# Designing a minibinder for a type III secretion chaperone

The target is a type III secretion system chaperone from Pseudomonadota.

Target sequence: MNANLATRYGALNKILESLGMTLSDTEQCAGEGGYRIDFEKNFTIELQHLGGSDCRVSARIFSLGKSLQVQENQIKLALALFGELKNDMPDGVSTAISNHDNCLRLCVEIVSENKDIIMSQFQDFVHVAFAYKQTYFQHKGMT

Starting binder: MNIEEMSREELQELFDEVRDALDNADVNTDEDDVIRDIVIYVRLLKRLYPDKDLWVFPNPWIAKVQA

Predicted starting complex, target first:
């Protein structure tokens, strides 16, 4: 592999190293430079290499329902809570839909090469995403 | 007309219209219209681009918060 890619999955690699994991395990399991981290309380983070040193971090929040009305109600609550918590959101946090599991997610792109900045951004994102998920389910009463 | 009954060309036209509406949305846009457009956009993405795994959609609040 190209050593110039100390960037080789850049921020993703540094996050995995700090968590005691290696790129080799990730590539064999994920097959595409992606990695899933399962935290306690059914909280899942996904890392995806974007090229260069960049990494997308996403957190699964909730599954979208099937009906239009349920989806509208879910999105309405999700956007309202995002607005209420926006001052606590790190810069660049956005909402997304993951197609493979039909979930609403929060995501952020980490573009730094500095390990301390990468881990600070990762930890800030994980903290706010967990709080957002907890608040959503407190208001919704559903999973 | 239901999305289920639309041709791919009709779906693409609606997608472009909804995307443009979301791109022009701001904090003054009617919230219910934005929410409806987001849901339609997500459904259209699933029909038009089923191979795309993660899709980041427009959010007026995000646009106002970024430095």
């Amino acid at each position: 592999m190209n050593a110039n890619l100390a960037t080789r999955y850049g921020a993703l690699n540094k996050i995995l190293e700090s968590l005691g994991m290696t790129l080799s395990d990730t590539e064999q399991c994920a097959g595409e430079g992606g990695y899933r981290i399962d935290f306690e309380k059914n909280f899942t983070i996904e890392l995806q290499h974007l090229g260069g040193s960049d990494c997308r971090v996403s957190a699964r929040i909730f599954s979208l329902g099937k009906s239009l009305q349920v989806q509208e109600n879910q999105i309405k609550l999700a956007l309202a809570l995002f607005g209420e918590l926006k001052n606590d959101m790190p810069d660049g946090v956005s909402t997304a839909i993951s197609n493979h599991d039909n979930c609403l997610r929060l995501c952020v792109e980490i573009v730094s090469e500095n390990k301390d900045i990468i881990m600070s951004q990762f930890q800030d994102f994980v903290h706010v995403a967990f709080a957002y998920k907890q608040t959503y389910f407190q208001h919704k009463g559903m999973t | 007309m239901n999305i289920e009954e639309m041709s791919r060309e009709e779906l693409q036209e609606l997608f472009d219209e909804v995307r443009d509406a979301l791109d022009n949305a701001d904090v003054n846009t009617d919230e219910d219209d934005v929410i409806r457009d987001i849901v339609i956009y997500v459904r259209l993405l699933k029909r038009l681009y089923p191979d795309k795994d993660l899709w980041v959609f427009p959010n007026p609040w995000i646009a106002k918060v970024q430095a």

All structures and outcomes here are computed, not measured, with each change judged by how a prediction model rates the interface.

## The binder's loop and second helix

Q: Binder Asp53 hydrogen-bonds with target Asn99 and His100, while Val56 rests on target Ala96. What does Asp53Gly + Val56Leu do?

A: The variant ranks worse and cannot be placed reliably on the target. Glycine may loosen the loop, or leucine may crowd it.

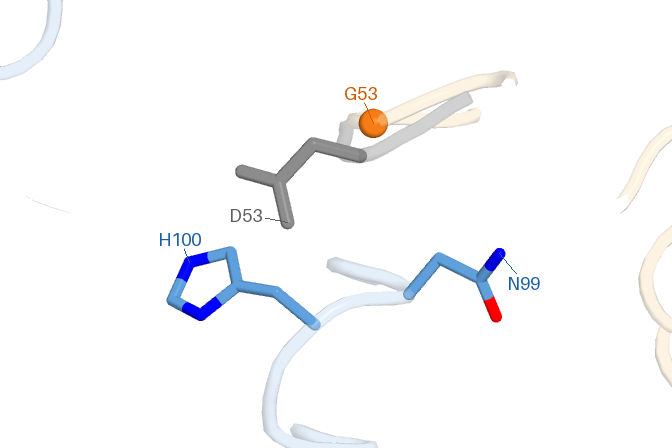
Asp53Gly beside target Asn99 and His100, with the old side chain gray, the new orange and target residues blue. These views use one predicted model apiece and draw its polar contacts as dashes; a bond that most other predictions lack is treated as absent in the text.

Q: Binder Arg43 touches target Leu68 and hydrogen-bonds to Gln71 and the Lys66 backbone. Binder Leu54 lies against target Arg56, Ala96 and Ser98. How does Arg43Ala + Leu54Ile fare?

A: It ranks about the same and is not kept. Alanine makes no lasting contact, while isoleucine retains target Arg56 and Ser98. The arginine's bonds appear dispensable here, unless isoleucine compensates.

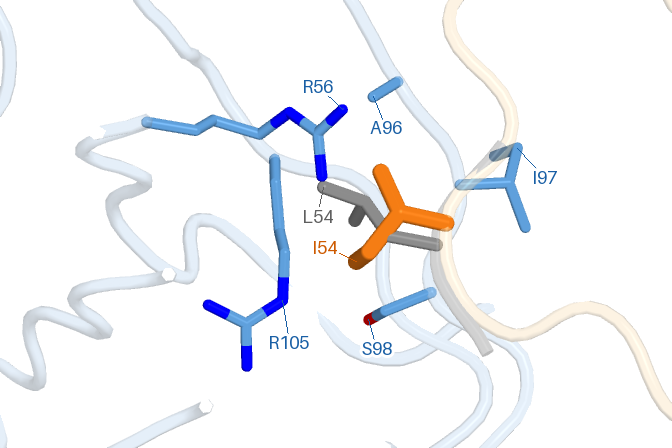
Leu54Ile with target Arg56, Ala96 and Ser98.

Q: Binder Asp32 forms a salt bridge with target Lys76, and Ile35 nestles among target Glu72, Ile75 and Lys76. What follows from Asp32Asn + Ile35Leu?

A: Predicted binding is weaker, and the binder's position becomes uncertain. Either the lost charge or leucine's different branching could be responsible.

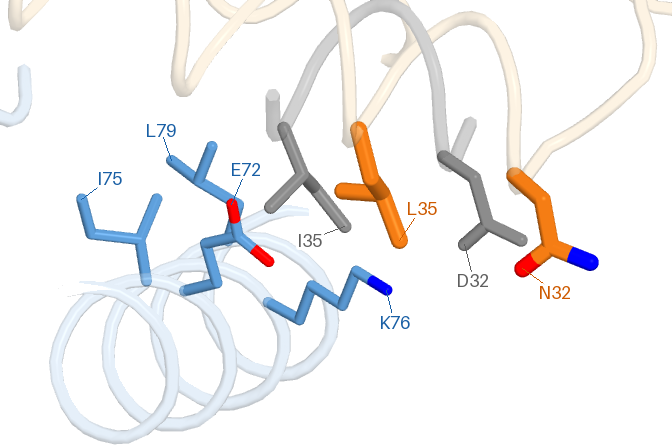
Asp32Asn + Ile35Leu near target Glu72, Ile75 and Lys76.

Q: Binder Phe57 covers target Thr95 and Ile97 and shares a backbone hydrogen bond with Thr95. What about Phe57Pro?

A: The ranking is essentially unchanged, so the starting design stays. Proline, which has no backbone NH, holds no steady contact. The aromatic ring apparently contributes little overall.

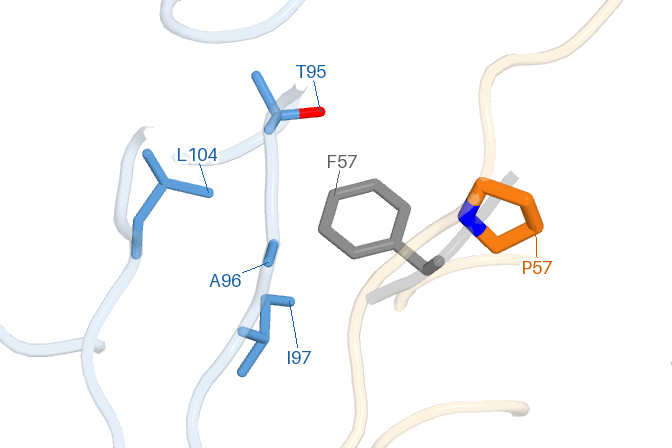
Phe57Pro beside target Thr95 and Ile97.

Q: Binder Ile35 sits against target Glu72, Ile75 and Lys76. What happens with Ile35Arg alone?

A: This variant is predicted to bind more weakly, and no dependable arrangement emerges. Although target Glu72 offers an opposite charge, arginine probably suits greasy Ile75 and positive Lys76 poorly.

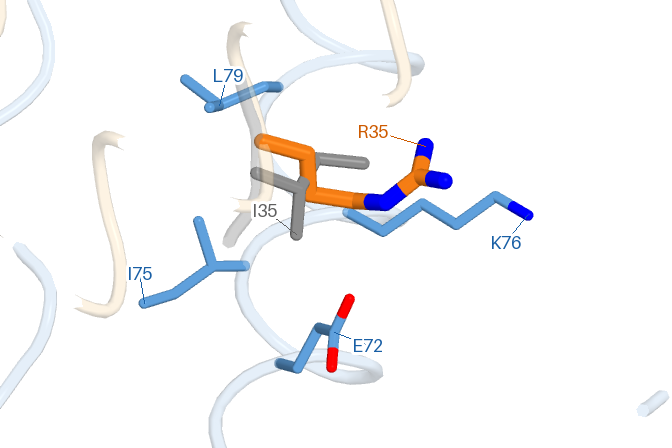
Ile35Arg among target Glu72, Ile75 and Lys76.

Q: Binder Lys46 hydrogen-bonds to target Asn102. How does Lys46Gln compare?

A: It ranks better and becomes the running best. Glutamine bonds to both Asn99 and Asn102 of the target. An amide can donate and accept hydrogen bonds, whereas lysine only donates, which may explain its fit between two asparagines.

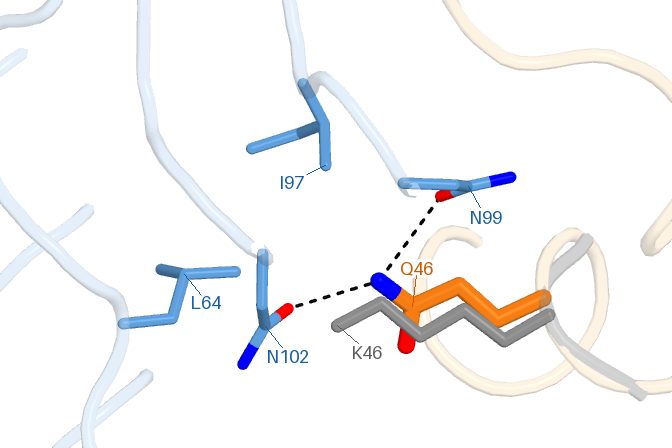
Lys46Gln with target Asn99 and Asn102.

## Along the target's strands

Q: The backbone of binder Lys52 bonds to target Asn99, and binder Val56 touches target Ala96. What comes of Lys52Gly + Val56Leu?

A: The pair ranks worse than the running best. Both contacts survive, but binder Gln46 loses its bond to target Asn99, and Asp53 loses one to target His100. Val56Leu has now appeared in two weaker variants, though each also introduced a potentially destabilizing glycine.

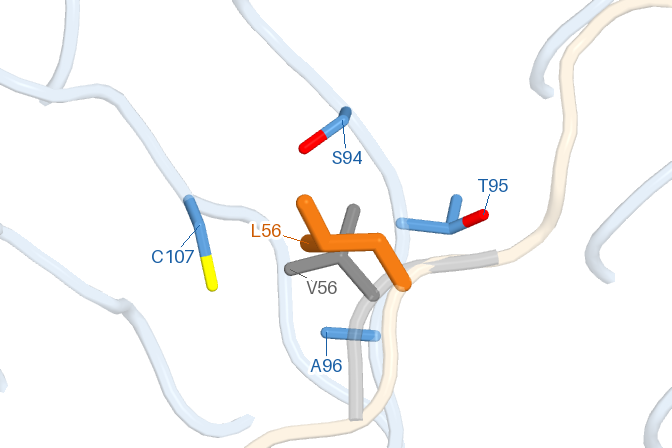
Val56Leu beside target Thr95 and Ala96.

Q: Binder Asn28 has no regular target contact. Binder Phe57 touches target Leu79, Thr95 and Ile97, with a backbone bond to Thr95. What does Asn28Gly + Phe57Asn bring?

A: The variant is predicted to bind more tightly, and both replacements carry forward. Gly28 stays off the target, and Asn57 only grazes target Ser94, Thr95 and Ala96. The binder shifts: its backbone bond to target Asn99 passes from Asp53 to Leu54, and Trp55 reaches target Arg56. Removing the ring may allow this reseating, although Gly28 could also contribute.

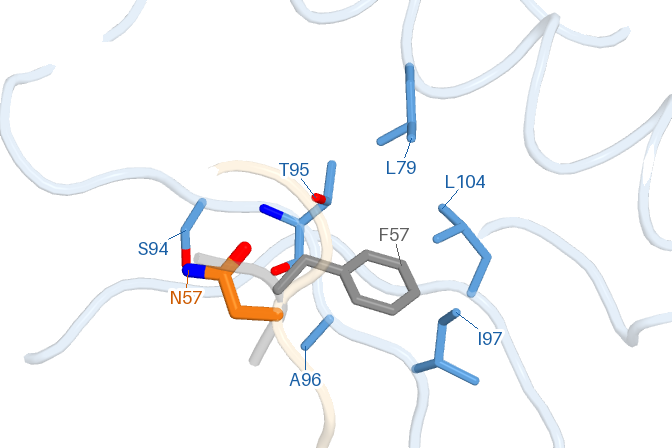
Phe57Asn near target Ser94, Thr95 and Ala96.

Q: Binder Trp55 now spans target Arg56, Ser58, Ser98 and Arg105. Binder Asn59 touches target Phe82 and bonds to Thr95. How does Trp55Glu + Asn59Asp do?

A: It ranks worse. Glutamate forms a salt bridge with target Arg56 and a hydrogen bond with Ser98, while aspartate keeps asparagine's partners. An exposed salt bridge may be poor compensation for a broad ring lying against arginines, but neither replacement is tested alone.

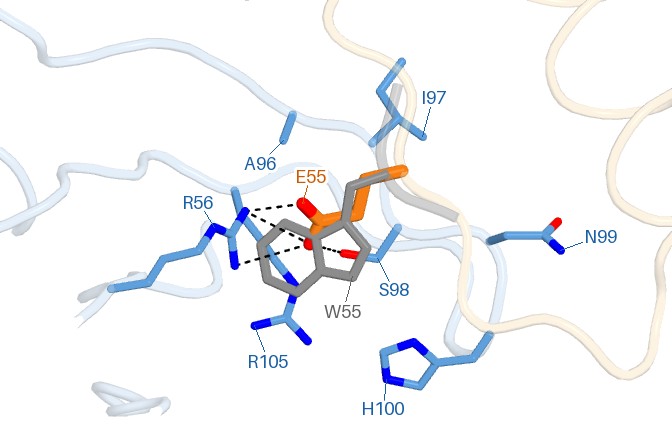
Trp55Glu with target Arg56, Ser98 and Arg105.

Q: Binder Leu54 shares a backbone bond with target Asn99, and Pro58 leans on target Leu79 and Thr95. What is the effect of Leu54Gln + Pro58Ile?

A: Predicted binding is much weaker. Glutamine keeps the backbone bond, and isoleucine even adds contact with target Ile97 and a backbone bond to Thr95. The contacts do not explain the drop; perhaps proline's rigidity matters at the start of the binder's third helix.

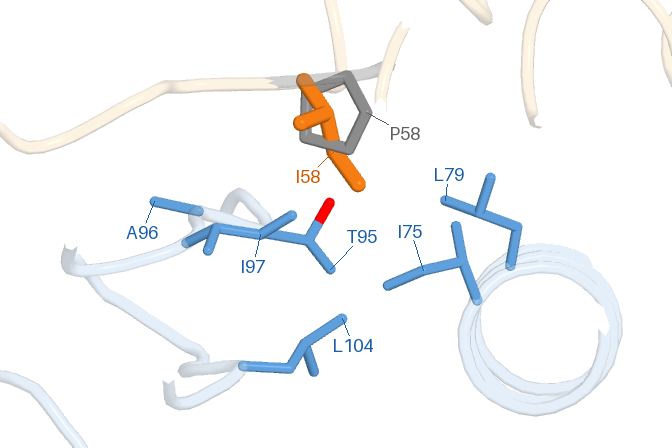
Pro58Ile near target Leu79, Thr95 and Ile97.

## Where the second helix meets the target

Q: Binder Val42 touches target Ile97, while Gln46 currently rests against target Asn99 and bonds to Asn102. Where does Val42His + Gln46His rank?

A: It ranks better, making this the running best. His42 keeps target Ile97 and bonds to Asn102, while His46 bonds to Asn99. Binder Asp53 and Trp55 also gain contacts with target His100. Giving each asparagine its own partner plausibly helps, though the histidines' contributions cannot be separated.

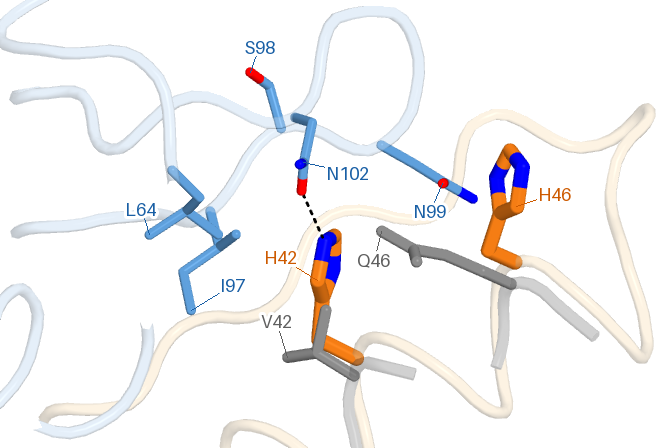
Val42His + Gln46His with target Ile97, Asn99 and Asn102.

Q: Binder Arg43 still engages target Lys66, Leu68 and Gln71, and Ile62 touches target Leu79. What does Arg43Leu + Ile62Leu change?

A: The variant ranks far worse. Leu62 keeps its partner, but Leu43 only touches target Gln71, without hydrogen bonds, and binder Asp53 loses some hold on target His100. Since alanine was tolerated at 43 in an earlier design, the missing bonds may not be the whole explanation.

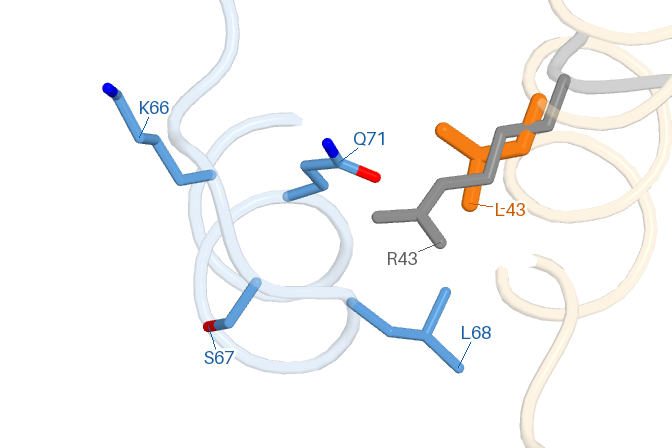
Arg43Leu near target Lys66, Leu68 and Gln71.

Q: Binder Ile38 just brushes target Ile97. What happens with Ile38Arg?

A: The binder is predicted to bind much more weakly, and its placement is unreliable. A long, charged side chain probably fits badly near hydrophobic target Leu79 and Ile97, or disturbs the binder's own core.

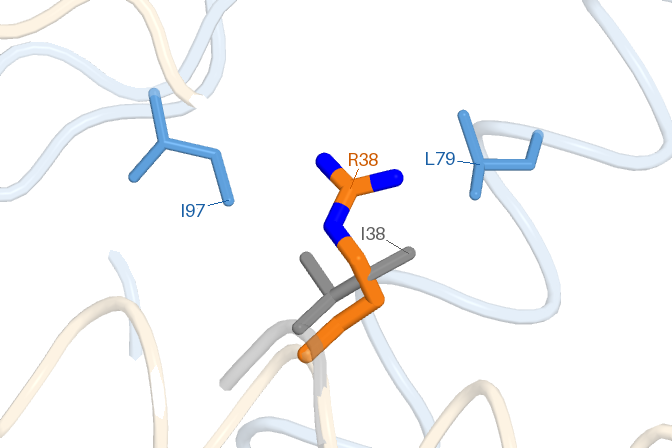
Ile38Arg, laid onto the earlier design's pose, near target Leu79 and Ile97.

Q: Binder Val39 fits against target Leu68, Gln71 and Glu72, beside Arg43 with its bonds to target Lys66 and Gln71. How does Val39Thr + Arg43Leu fare?

A: It ranks far worse. Threonine keeps valine's neighbors and adds target Ile75, while leucine hardly reaches Gln71. Both variants containing Leu43 fall sharply and weaken binder Asp53's contact with target His100. That casts suspicion on leucine, although burying threonine's hydroxyl could also be costly.

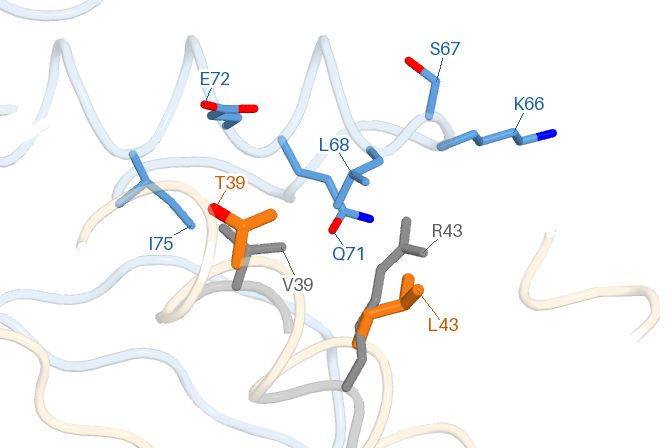
Val39Thr + Arg43Leu with target Leu68, Gln71, Glu72 and Ile75.

## Across the central strand and its flanks

Q: Binder His42 touches target Ile97 and bonds to Asn102. Binder Asn59 touches target Phe82 and bonds to Thr95. What results from His42Leu + Asn59Asp?

A: Predicted binding is about level, and the running best stands. Leucine keeps target Ile97 without the Asn102 bond, and aspartate preserves the Thr95 bonds. Both seem tolerated, which points toward Trp55Glu as the costly half of the earlier pair containing Asp59.

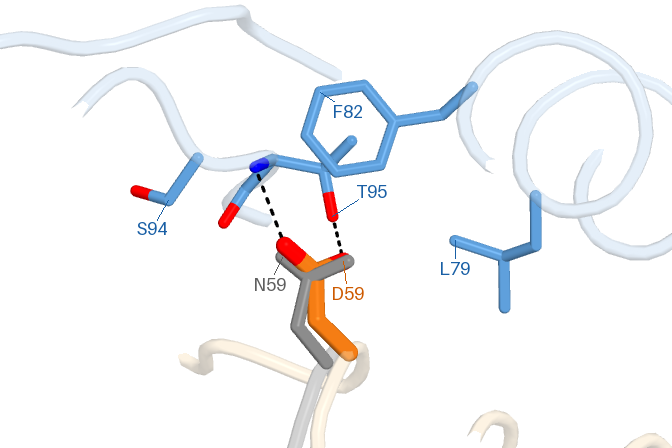
Asn59Asp beside target Phe82 and Thr95.

Q: Binder His46 hydrogen-bonds to target Asn99, which binder Leu54 now scarcely touches. What about His46Lys + Leu54Gly?

A: This pair ranks far worse. Lysine touches target Asn99 without bonding, glycine makes backbone bonds to it, and binder Asp53 and Trp55 lose contacts with target His100. The result agrees with lysine's earlier showing at 46, but a more flexible loop may share the blame.

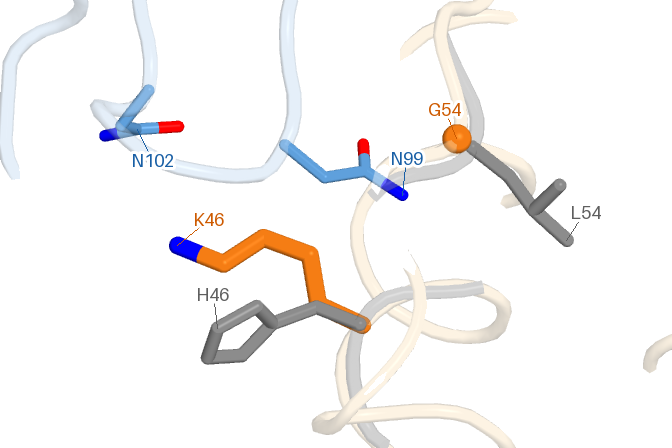
His46Lys + Leu54Gly near target Asn99 and Asn102.

Q: Binder Asp32 pairs with target Lys76, and Pro58 sits against target Leu79 and Thr95. How does Asp32Glu + Pro58Asp compare?

A: Much weaker binding is predicted. Glutamate preserves the salt bridge, while aspartate loses target Thr95 and puts a charge beside Leu79. Both variants lacking Pro58 do badly, suggesting that its ring matters, though each carries another replacement.

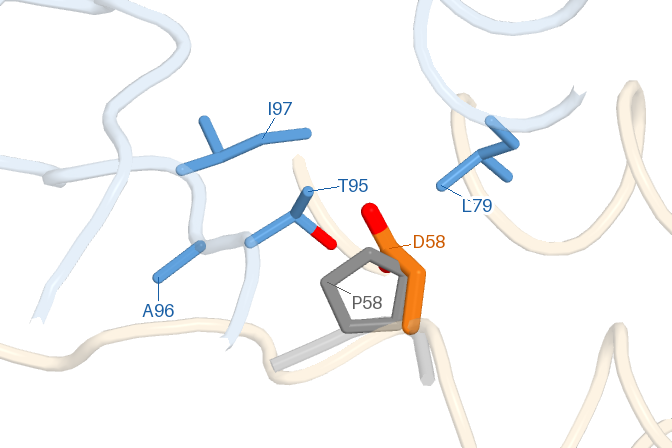
Pro58Asp near target Leu79 and Thr95.

Q: Binder Asn57 lightly touches target Ser94 and Thr95. What does Asn57Met do?

A: It ranks far worse. Methionine contacts target Thr95, Ile97 and Leu104 and restores the backbone bond to Thr95 that phenylalanine made. However, the binder shifts, and its Trp55 leaves target Arg56, Ser58 and Ser98. A large hydrophobic residue at 57 seems to favor a seating that sacrifices those tryptophan contacts.

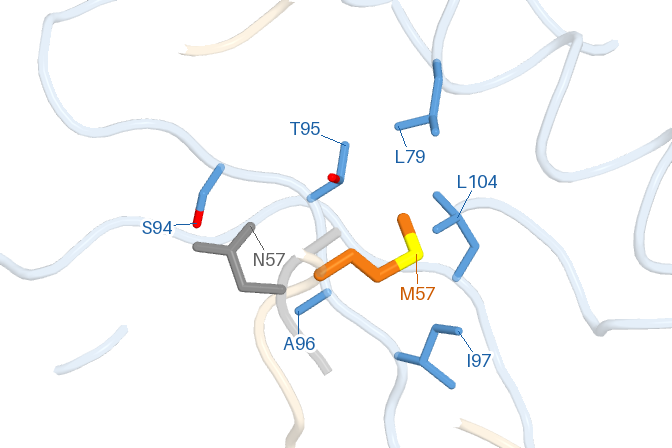
Asn57Met with target Thr95, Ile97 and Leu104.

Q: Binder Arg36 lies along target Glu72 and forms a salt bridge with it. What follows from Arg36Tyr?

A: The ranking hardly moves, and the replacement is not adopted. Tyrosine rests on target Leu68 and Glu72, so added packing may offset the lost salt bridge.

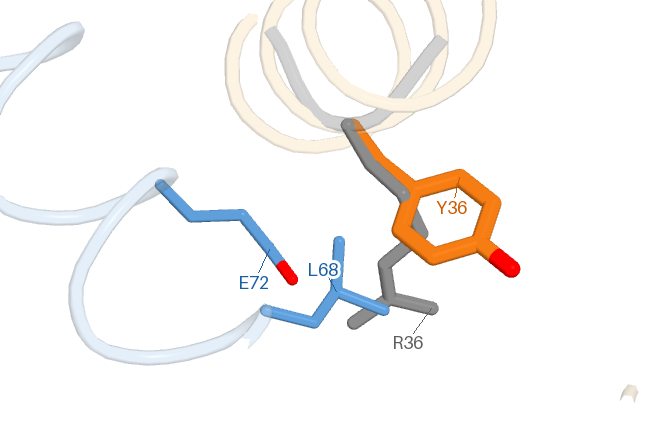
Arg36Tyr beside target Leu68 and Glu72.

## The whole interface

The best design overall is the Val42His + Gln46His variant, which differs from the start by Asn28Gly + Val42His + Lys46His + Phe57Asn. It ranks far better than the starting binder, and its interface is predicted with confidence.

Final binder: MNIEEMSREELQELFDEVRDALDNADVGTDEDDVIRDIVIYHRLLHRLYPDKDLWVNPNPWIAKVQA

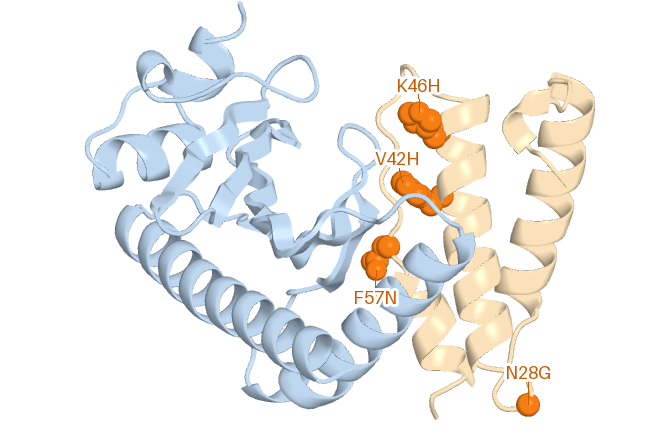
The final complex, with the target pale blue, the binder pale orange and side chains that differ from the start as orange spheres.

Along the target helix bearing Glu72, Ile75 and Lys76, the predictions favor hydrophobic binder residues at 35 and 38, where arginine does badly. They more tentatively support Val39, an acid at 32 facing target Lys76, and arginine over leucine at 43. Position 36 accepts arginine or tyrosine.

Near target Asn99 and Asn102, they favor a neutral hydrogen-bonding residue at binder position 46, histidine or glutamine rather than lysine. Position 42 can use histidine or leucine against target Ile97.

Across the strands, the preferred arrangement has binder Asp53 bonded to target His100, Trp55 spread over target Arg56 and Arg105, and the Val56 backbone paired with target Ile97. Binder Pro58 and Ile62 cover target Leu79, while asparagine or aspartate at 59 bonds to target Thr95. The predictions favor small, polar asparagine over methionine at 57. On evidence from paired replacements only, they also discourage glycines at 52 to 54, leucine at 56 and the removal of Trp55 or Pro58.